Engineer: The target is a DUF3764 domain-containing protein from Rhodobacterales.

Target sequence: MKTQVMTFNISNTFEEWVESFDSHRELQAAAGMMPLFRGPHEDDPQKVCVVIQVEDDAKLAAFMAENEASILESGHLLHTTESNTYL

Starting nanobody, numbered sequentially like the target: QVQLQESGGGLVQAGGSLRLSCAASGNIDFIWEIGWYRQAPGKEREFVAGIGFTVTEYADSVKGRFTISRDNAKNTVYLQMNSLKPEDTAVYYCAALNFLRGQFYWGQGTQVTVSS

This is the structural model for those sequences.
């Protein structure tokens, strides 16, 4: 079990982005992923932080590949993503 | 480790076209996106275009003029730049984003100069 901390910018409102993010809950659970936190930066609502537990890197990678288009449509600007993994 | 090698830069007249190439080698297992950034003298490096598994992203300033594509057999990403303007003059860098480490791998850059 690993914890990933991700930050990124969004092109949609936070409300639109979070609706899309929350709609992936069943897919995340099937991939062994559990969100612990999602929220905007206090000074920039277009910057988002997600903290998510994952069973392993391979399951995270598969989820990202399978859901890339819907992630982009949610407003997640892929090139802005920063991430770190913790145990 | 990912190594990126750019090519295709040069001097071109305004309104002209260039095609940049970025050959990727090494371990690409967790690369989410390969893309192009550029840096003009006295300016910060800015995003130009990126290509993921099935999607593309473009900066607003290049939409409709630049096209990013990938040849998976060659592990090579291309940037077709059309209708070039003097403000497109910059060093263009290929970059690969590793989504586990939040880490970019960078090429060494290729100069693009657009004369008026």

Analyst: All structures and binding changes here are computational predictions, not experimental observations.

Engineer: Take binder mutations Glu33→His/Glu57→Phe. Glu33 in CDR1 only grazes target Leu78 and His79. Glu57 in CDR2 rests against target Leu72 and Leu78, and hydrogen-bonds to the Leu78 and His79 backbone and the His79 side chain.

Analyst: The mutant ranks far worse than the start, and no reliable complex emerges. Phenylalanine cannot make glutamate's hydrogen bonds, a plausible cause, although His33 may contribute.

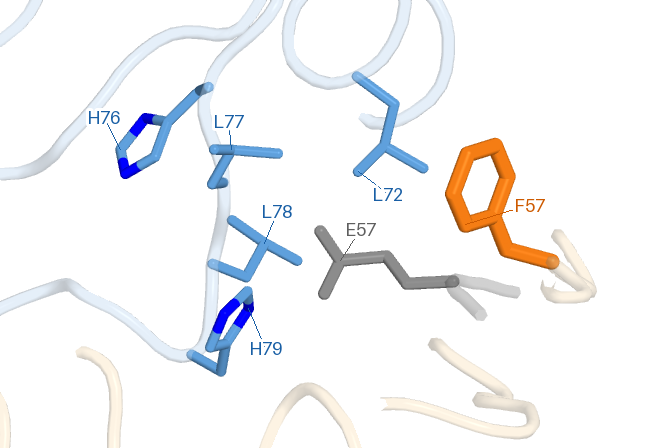
Glu57→Phe beside target Leu72, Leu78 and His79, with the old side chain gray, the new one orange and target residues blue. Here and below, any dashes link polar atoms that lie close in one sampled model; a bond that most other predictions lack is treated as absent in the text.

Engineer: What about Phe99→Trp/Leu100→Met in CDR3? Phe99 lies against target Leu60, Ala61 and Met64, its backbone bonding to Gln4 and Ser83. Leu100 touches target Asp57 and bonds through its backbone to Thr85.

Analyst: This pair is inferior by the score. Trp99 loses Ala61 and its backbone bonds, though Met100 picks up target Gln4 and Leu60. Binder Arg101 also ends up near the like-charged target Lys2. The larger ring may push the loop out of place.

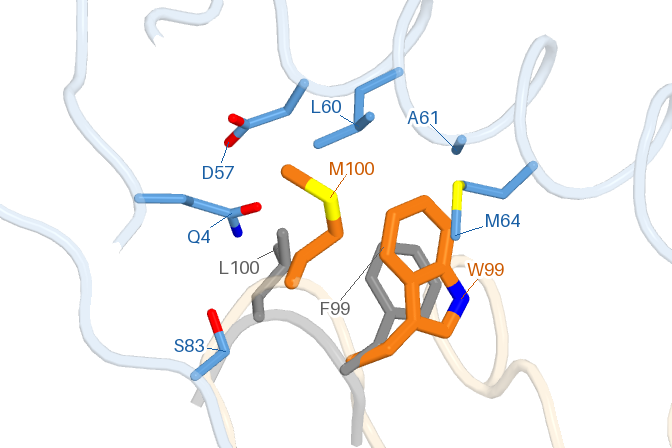
Phe99→Trp/Leu100→Met with target Gln4, Asp57, Leu60, Ala61, Met64 and Ser83.

Engineer: And Val55→Met/Leu97→Gly? Val55 in CDR2 sits against target Glu68, Ala69 and Leu72, with a backbone bond to Glu68. Leu97 in CDR3 skims target Leu78, His79 and Thr81.

Analyst: It ranks worse. Met55 keeps the same partners and Gly97 has no lasting ones, while binder Glu33 and Tyr37 gain bonds to the target's His79 backbone. The contacts don't explain the drop, though glycine might loosen CDR3.

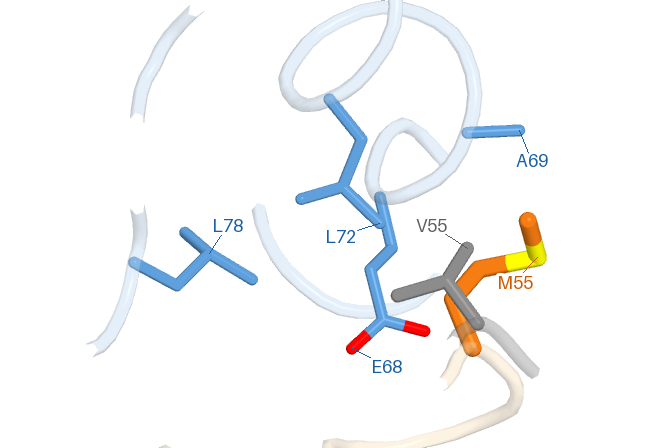
Val55→Met beside target Glu68, Ala69, Leu72 and Leu78.

Engineer: Next is Gly52→Lys/Phe99→Thr. Gly52 in CDR2 hardly meets target Glu68, while Phe99 covers the target's Leu60, Ala61 and Met64.

Analyst: By the score it is far inferior, with no dependable binding arrangement. Lysine may not fit where glycine was, and threonine may be too small and polar for that hydrophobic patch.

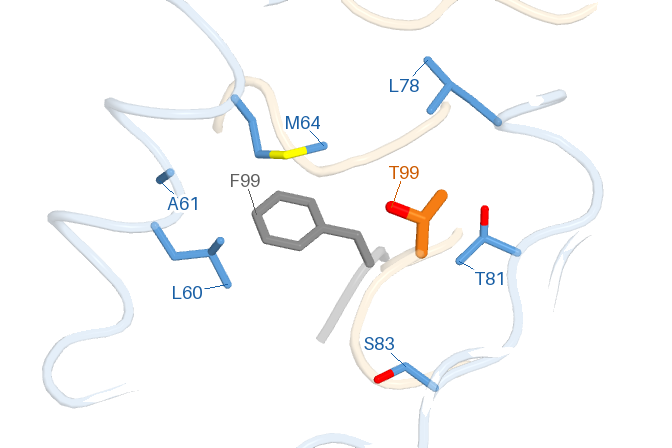
Phe99→Thr near target Leu60, Ala61, Met64 and Ser83.

Engineer: How does Thr54→Phe/Gly102→Val fare? Thr54 in CDR2 bonds to target Glu68 through both side chain and backbone. Gly102 in CDR3 pairs backbone to backbone with Ser83 on a target strand.

Analyst: That mutant ranks far worse. Phe54 retains only the backbone bond. Val102 keeps the strand pairing and touches target Ser83 and Asn84, but loses another bond to Ser83. The missing hydroxyl could matter, as could crowding against the strand.

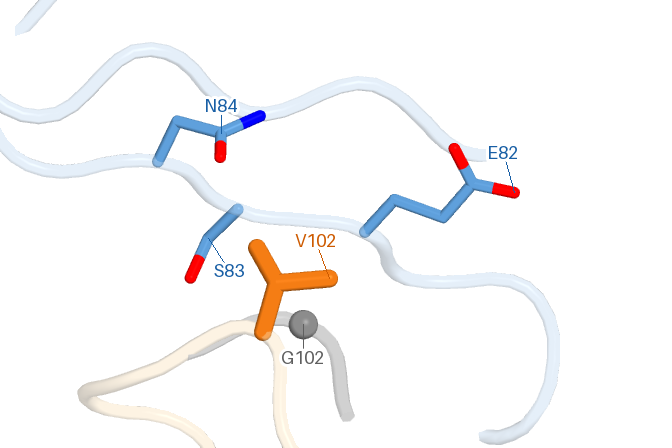
Gly102→Val beside target Glu82, Ser83 and Asn84.

Engineer: Consider Glu57→Val/Phe104→Ala. Glu57 bonds to the target's Leu78–His79 loop, and Phe104 in CDR3 just brushes target His79.

Analyst: Against the start, it ranks far worse. Neither new residue keeps steady contact with the target. Both nonpolar replacements for Glu57 accompany large drops, suggesting its hydrogen bonds matter, although neither comes alone.

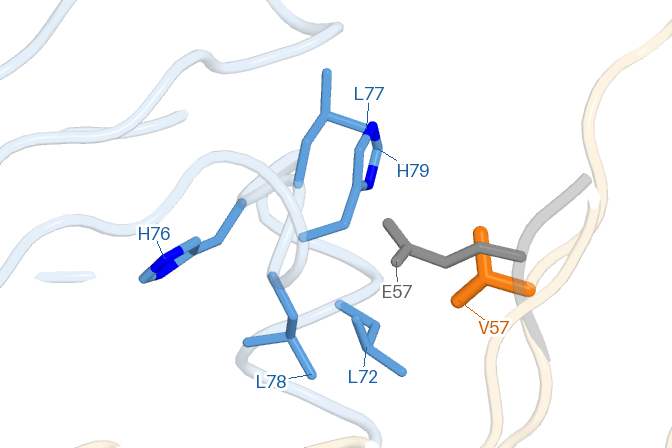
Glu57→Val near target Leu72, Leu78 and His79.

Engineer: What of Trp32→Tyr/Phe53→Arg? Trp32 in CDR1 nestles among target Met64, Ile71, His76, Leu78 and Thr81. Phe53 in CDR2 leans on target Ala65 and Glu68, with a backbone bond to Glu68.

Analyst: The result is inferior by the score. Tyr32 reaches only Met64 and Leu78, so it probably fills the site less well. Arg53 keeps Ala65 and the backbone bond, but forms no salt bridge with Glu68.

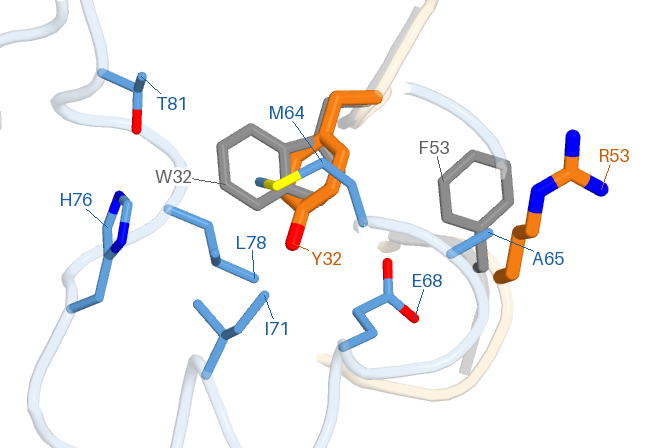
Trp32→Tyr/Phe53→Arg with target Met64, Ala65, Glu68, Ile71, His76, Leu78 and Thr81.

Engineer: Then Phe53→Trp/Leu100→Tyr, where Phe53 meets target Ala65 and Glu68, and Leu100 meets target Asp57 and Thr85?

Analyst: It ranks worse. Trp53 keeps the same partners, and Tyr100 even adds hydrogen bonds to target Lys2 and Asp57 and contact with Leu60. These contacts leave the decline unexplained.

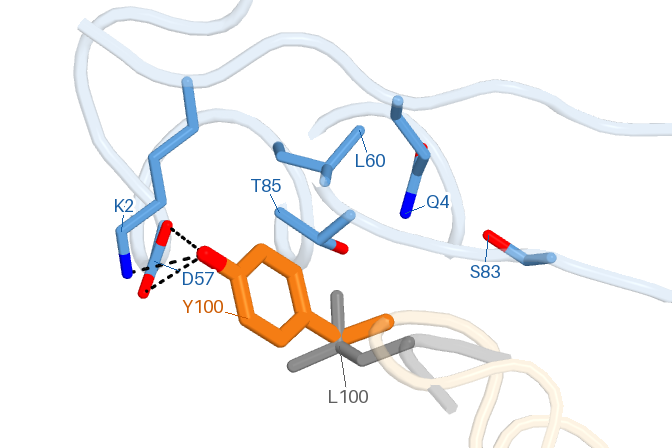
Leu100→Tyr among target Lys2, Asp57, Leu60 and Thr85.

Engineer: Now Gly52→Arg/Gly102→Asn. Gly52 lies at the fringe of target Glu68, and Gly102 pairs with target Ser83.

Analyst: This is far inferior by the score, and the complex cannot be modelled with confidence. Either glycine may occupy a spot with little room for a side chain. The start remains the best design so far.

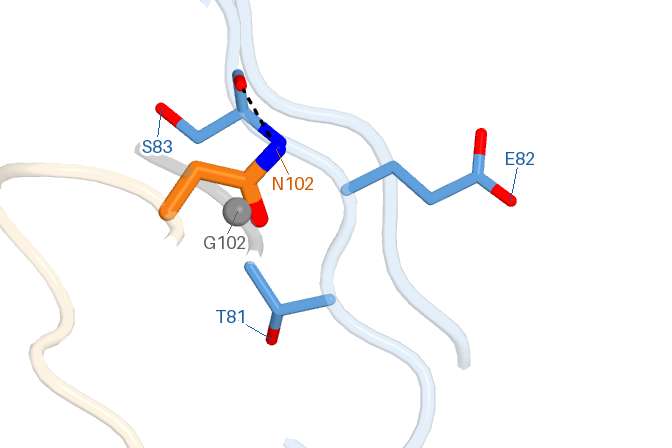
Gly102→Asn near target Thr81, Glu82 and Ser83.

Engineer: What happens with Glu33→Gly/Phe104→Arg? Both old residues lightly touch target His79, and Glu33 also grazes Leu78.

Analyst: The mutant ranks better and becomes the best design so far. Arg104 bonds to the backbone of target His79 and Thr81, while Gly33 only skims Leu78. Binder Trp32 gains a bond to target Glu68 and contact with Leu72, which binder Glu57 stops touching. Arginine's long reach and hydrogen-bond donors probably suit that loop, but removing Glu33 may also help.

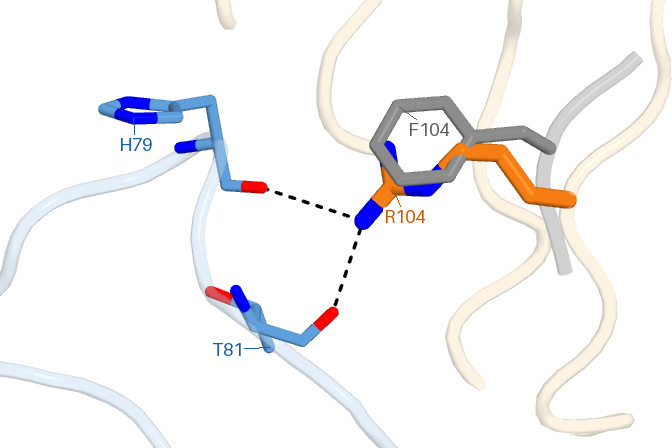
Phe104→Arg beside target His79 and Thr81.

Engineer: On that background, take Phe30→Ile/Val55→Ala. Phe30 in CDR1 rests on target Asp57 and Ala61, and Val55 on target Glu68, Ala69 and Leu72.

Analyst: Compared with the best design so far, it ranks worse. Ile30 makes no lasting contact, and Ala55 keeps only its backbone bond to Glu68. Both side chains seem too short to cover the target's helical surface.

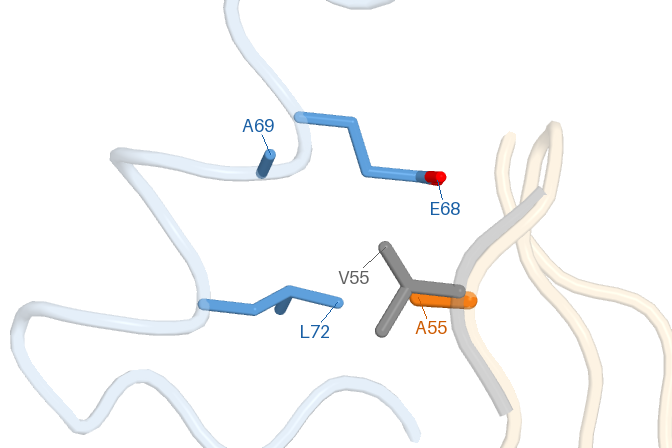
Val55→Ala near target Glu68, Ala69 and Leu72.

Engineer: And Val55→Thr/Phe99→Leu? Val55 touches target Glu68, Ala69 and Leu72, and Phe99 touches target Leu60, Ala61 and Met64.

Analyst: This one is superior by the score, so both mutations carry forward. Thr55 adds a side-chain bond to Glu68, though it loses Ala69. Leu99 gives up Leu60 but keeps its other contacts, and binder Gly102 gains a bond to target Asn84. Threonine offers a hydroxyl at about valine's size, which plausibly helps, though the credit cannot be divided.

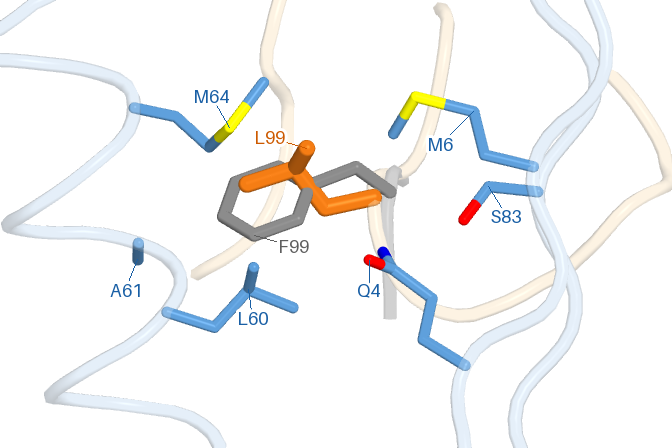
Phe99→Leu among target Gln4, Leu60, Ala61, Met64 and Ser83.

Engineer: What about Gly33→Ile/Phe53→Glu? Gly33 now has no steady partner. Phe53 lies against target Met64, Ala65 and Glu68.

Analyst: It ranks better, giving a new best design so far. Ile33 settles against target Leu78 and His79, while Glu53 keeps only Ala65 and the backbone bond to Glu68. Binder Thr55 gains target Ala69 and Leu78. The added nonpolar contact may outweigh the loss of binder Thr54's side-chain bond to Glu68 and a salt bridge from binder Arg104 to target Glu82.

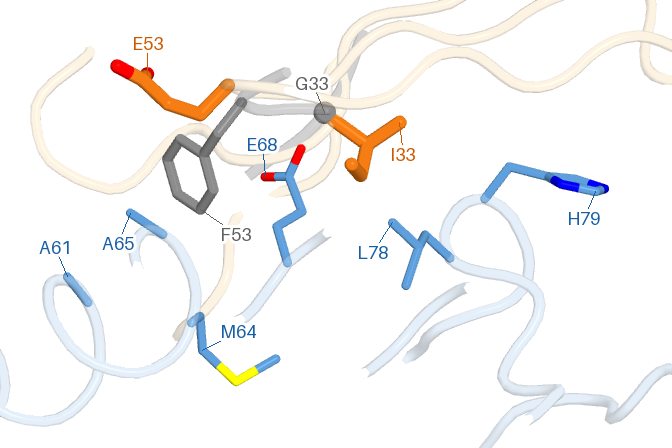
Gly33→Ile/Phe53→Glu with target Met64, Ala65, Glu68, Leu78 and His79.

Engineer: Next comes Trp32→Leu/Gly52→Ala. Trp32 now contacts target Met64, Leu78 and Thr81 and bonds to Glu68, which Gly52 scarcely touches.

Analyst: By the score, the pair is inferior. Leu32 loses Met64 and the Glu68 bond, and Ala52 merely grazes Glu68 and Leu78. Binder Thr55 also loses target Ala69 and Leu78. Leucine lacks tryptophan's breadth and ring NH, and alanine may nudge CDR2.

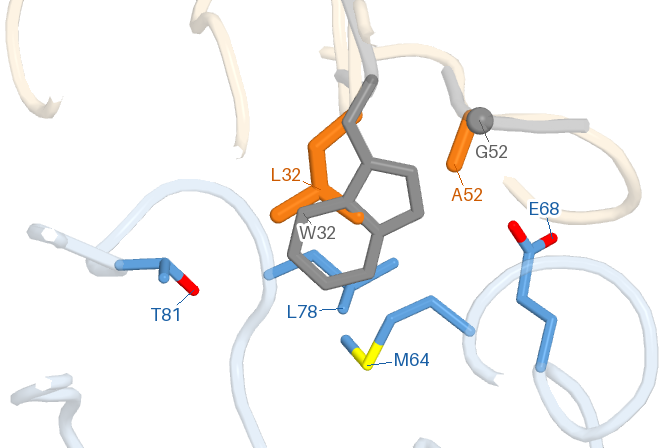
Trp32→Leu/Gly52→Ala with target Met64, Glu68, Leu78 and Thr81.

Engineer: How about Thr56→Lys/Leu99→Ile? Thr56 in CDR2 brushes target Leu72. Leu99 in this design contacts target Leu60, Ala61 and Met64.

Analyst: It ranks about the same, so neither mutation is kept. Lys56 stays peripheral. Ile99 trades Leu60 and Ala61 for target Met6 and keeps its backbone bonds, while binder Leu100 loses backbone pairing with target Thr85. Either medium-sized hydrophobic residue seems acceptable at 99.

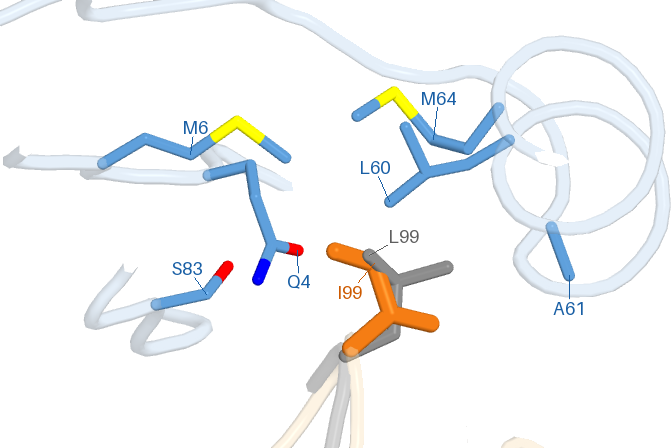
Leu99→Ile among target Met6, Leu60, Ala61 and Met64.

Engineer: Take Trp32→Leu/Thr55→Val. Both old side chains bond to target Glu68. Trp32 also touches target Met64, Leu78 and Thr81, and Thr55 touches Ala69, Leu72 and Leu78.

Analyst: The mutant ranks worse. Both side-chain bonds disappear, as do both contacts with Leu78, although binder Thr54 regains its bond to Glu68. The combination of packing and hydrogen-bond donation probably matters here.

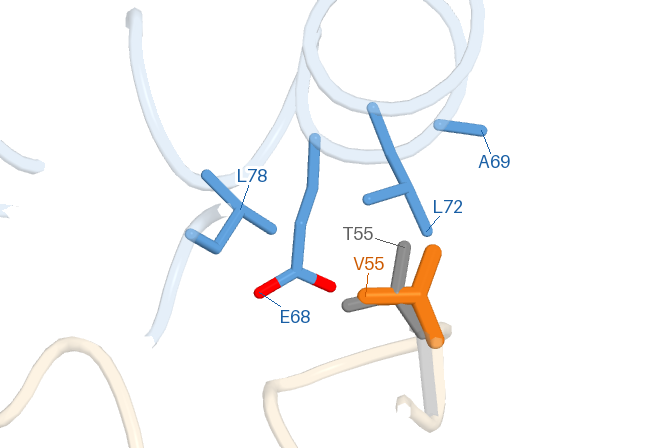
Thr55→Val beside target Glu68, Ala69, Leu72 and Leu78.

Engineer: Which design is best overall?

Analyst: The one carrying Glu33→Ile/Phe53→Glu/Val55→Thr/Phe99→Leu/Phe104→Arg. It ranks far better than the start, and its interface is predicted with confidence.

Final sequence: QVQLQESGGGLVQAGGSLRLSCAASGNIDFIWIIGWYRQAPGKEREFVAGIGETTTEYADSVKGRFTISRDNAKNTVYLQMNSLKPEDTAVYYCAALNLLRGQRYWGQGTQVTVSS

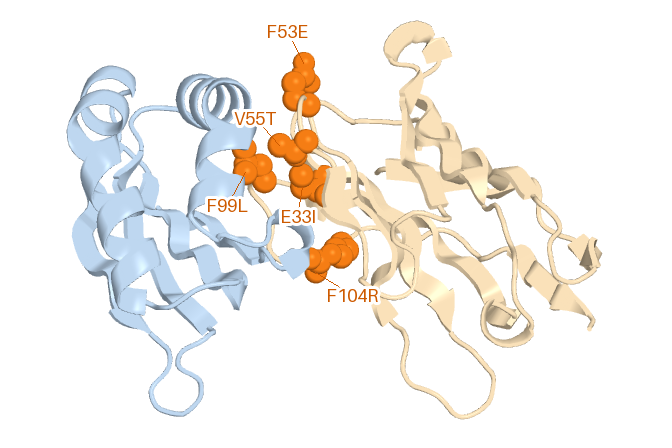
The whole final complex, with the target pale blue, the binder pale orange and side chains that differ from the start as orange spheres.

Engineer: What does this target want from a binder?

Analyst: Since mutations come in pairs, individual preferences are inferences. At the target's loop from Leu78 to Thr81, the predictions favor hydrogen bonds to the backbone from binder Glu57 and Arg104, with nonpolar Ile33 alongside. Around target Met64 and Glu68, they favor binder Trp32 and Thr55, which both pack and donate hydrogen bonds, supported by the CDR2 backbone.

Target Leu60, Ala61 and Met64 suit a medium-sized hydrophobic residue at binder position 99, with binder Phe30 covering target Asp57 and Ala61. Binder Leu100 and Gly102 pair their backbones with the target's strand at Thr85 and Ser83.

The predictions argue against replacing binder Gly52 or Gly102, putting nonpolar residues at 57, shrinking 30 or 32, or choosing tryptophan or threonine at 99. They favor side chains that fit while preserving backbone bonds, and extra contacts alone do not ensure stronger predicted binding.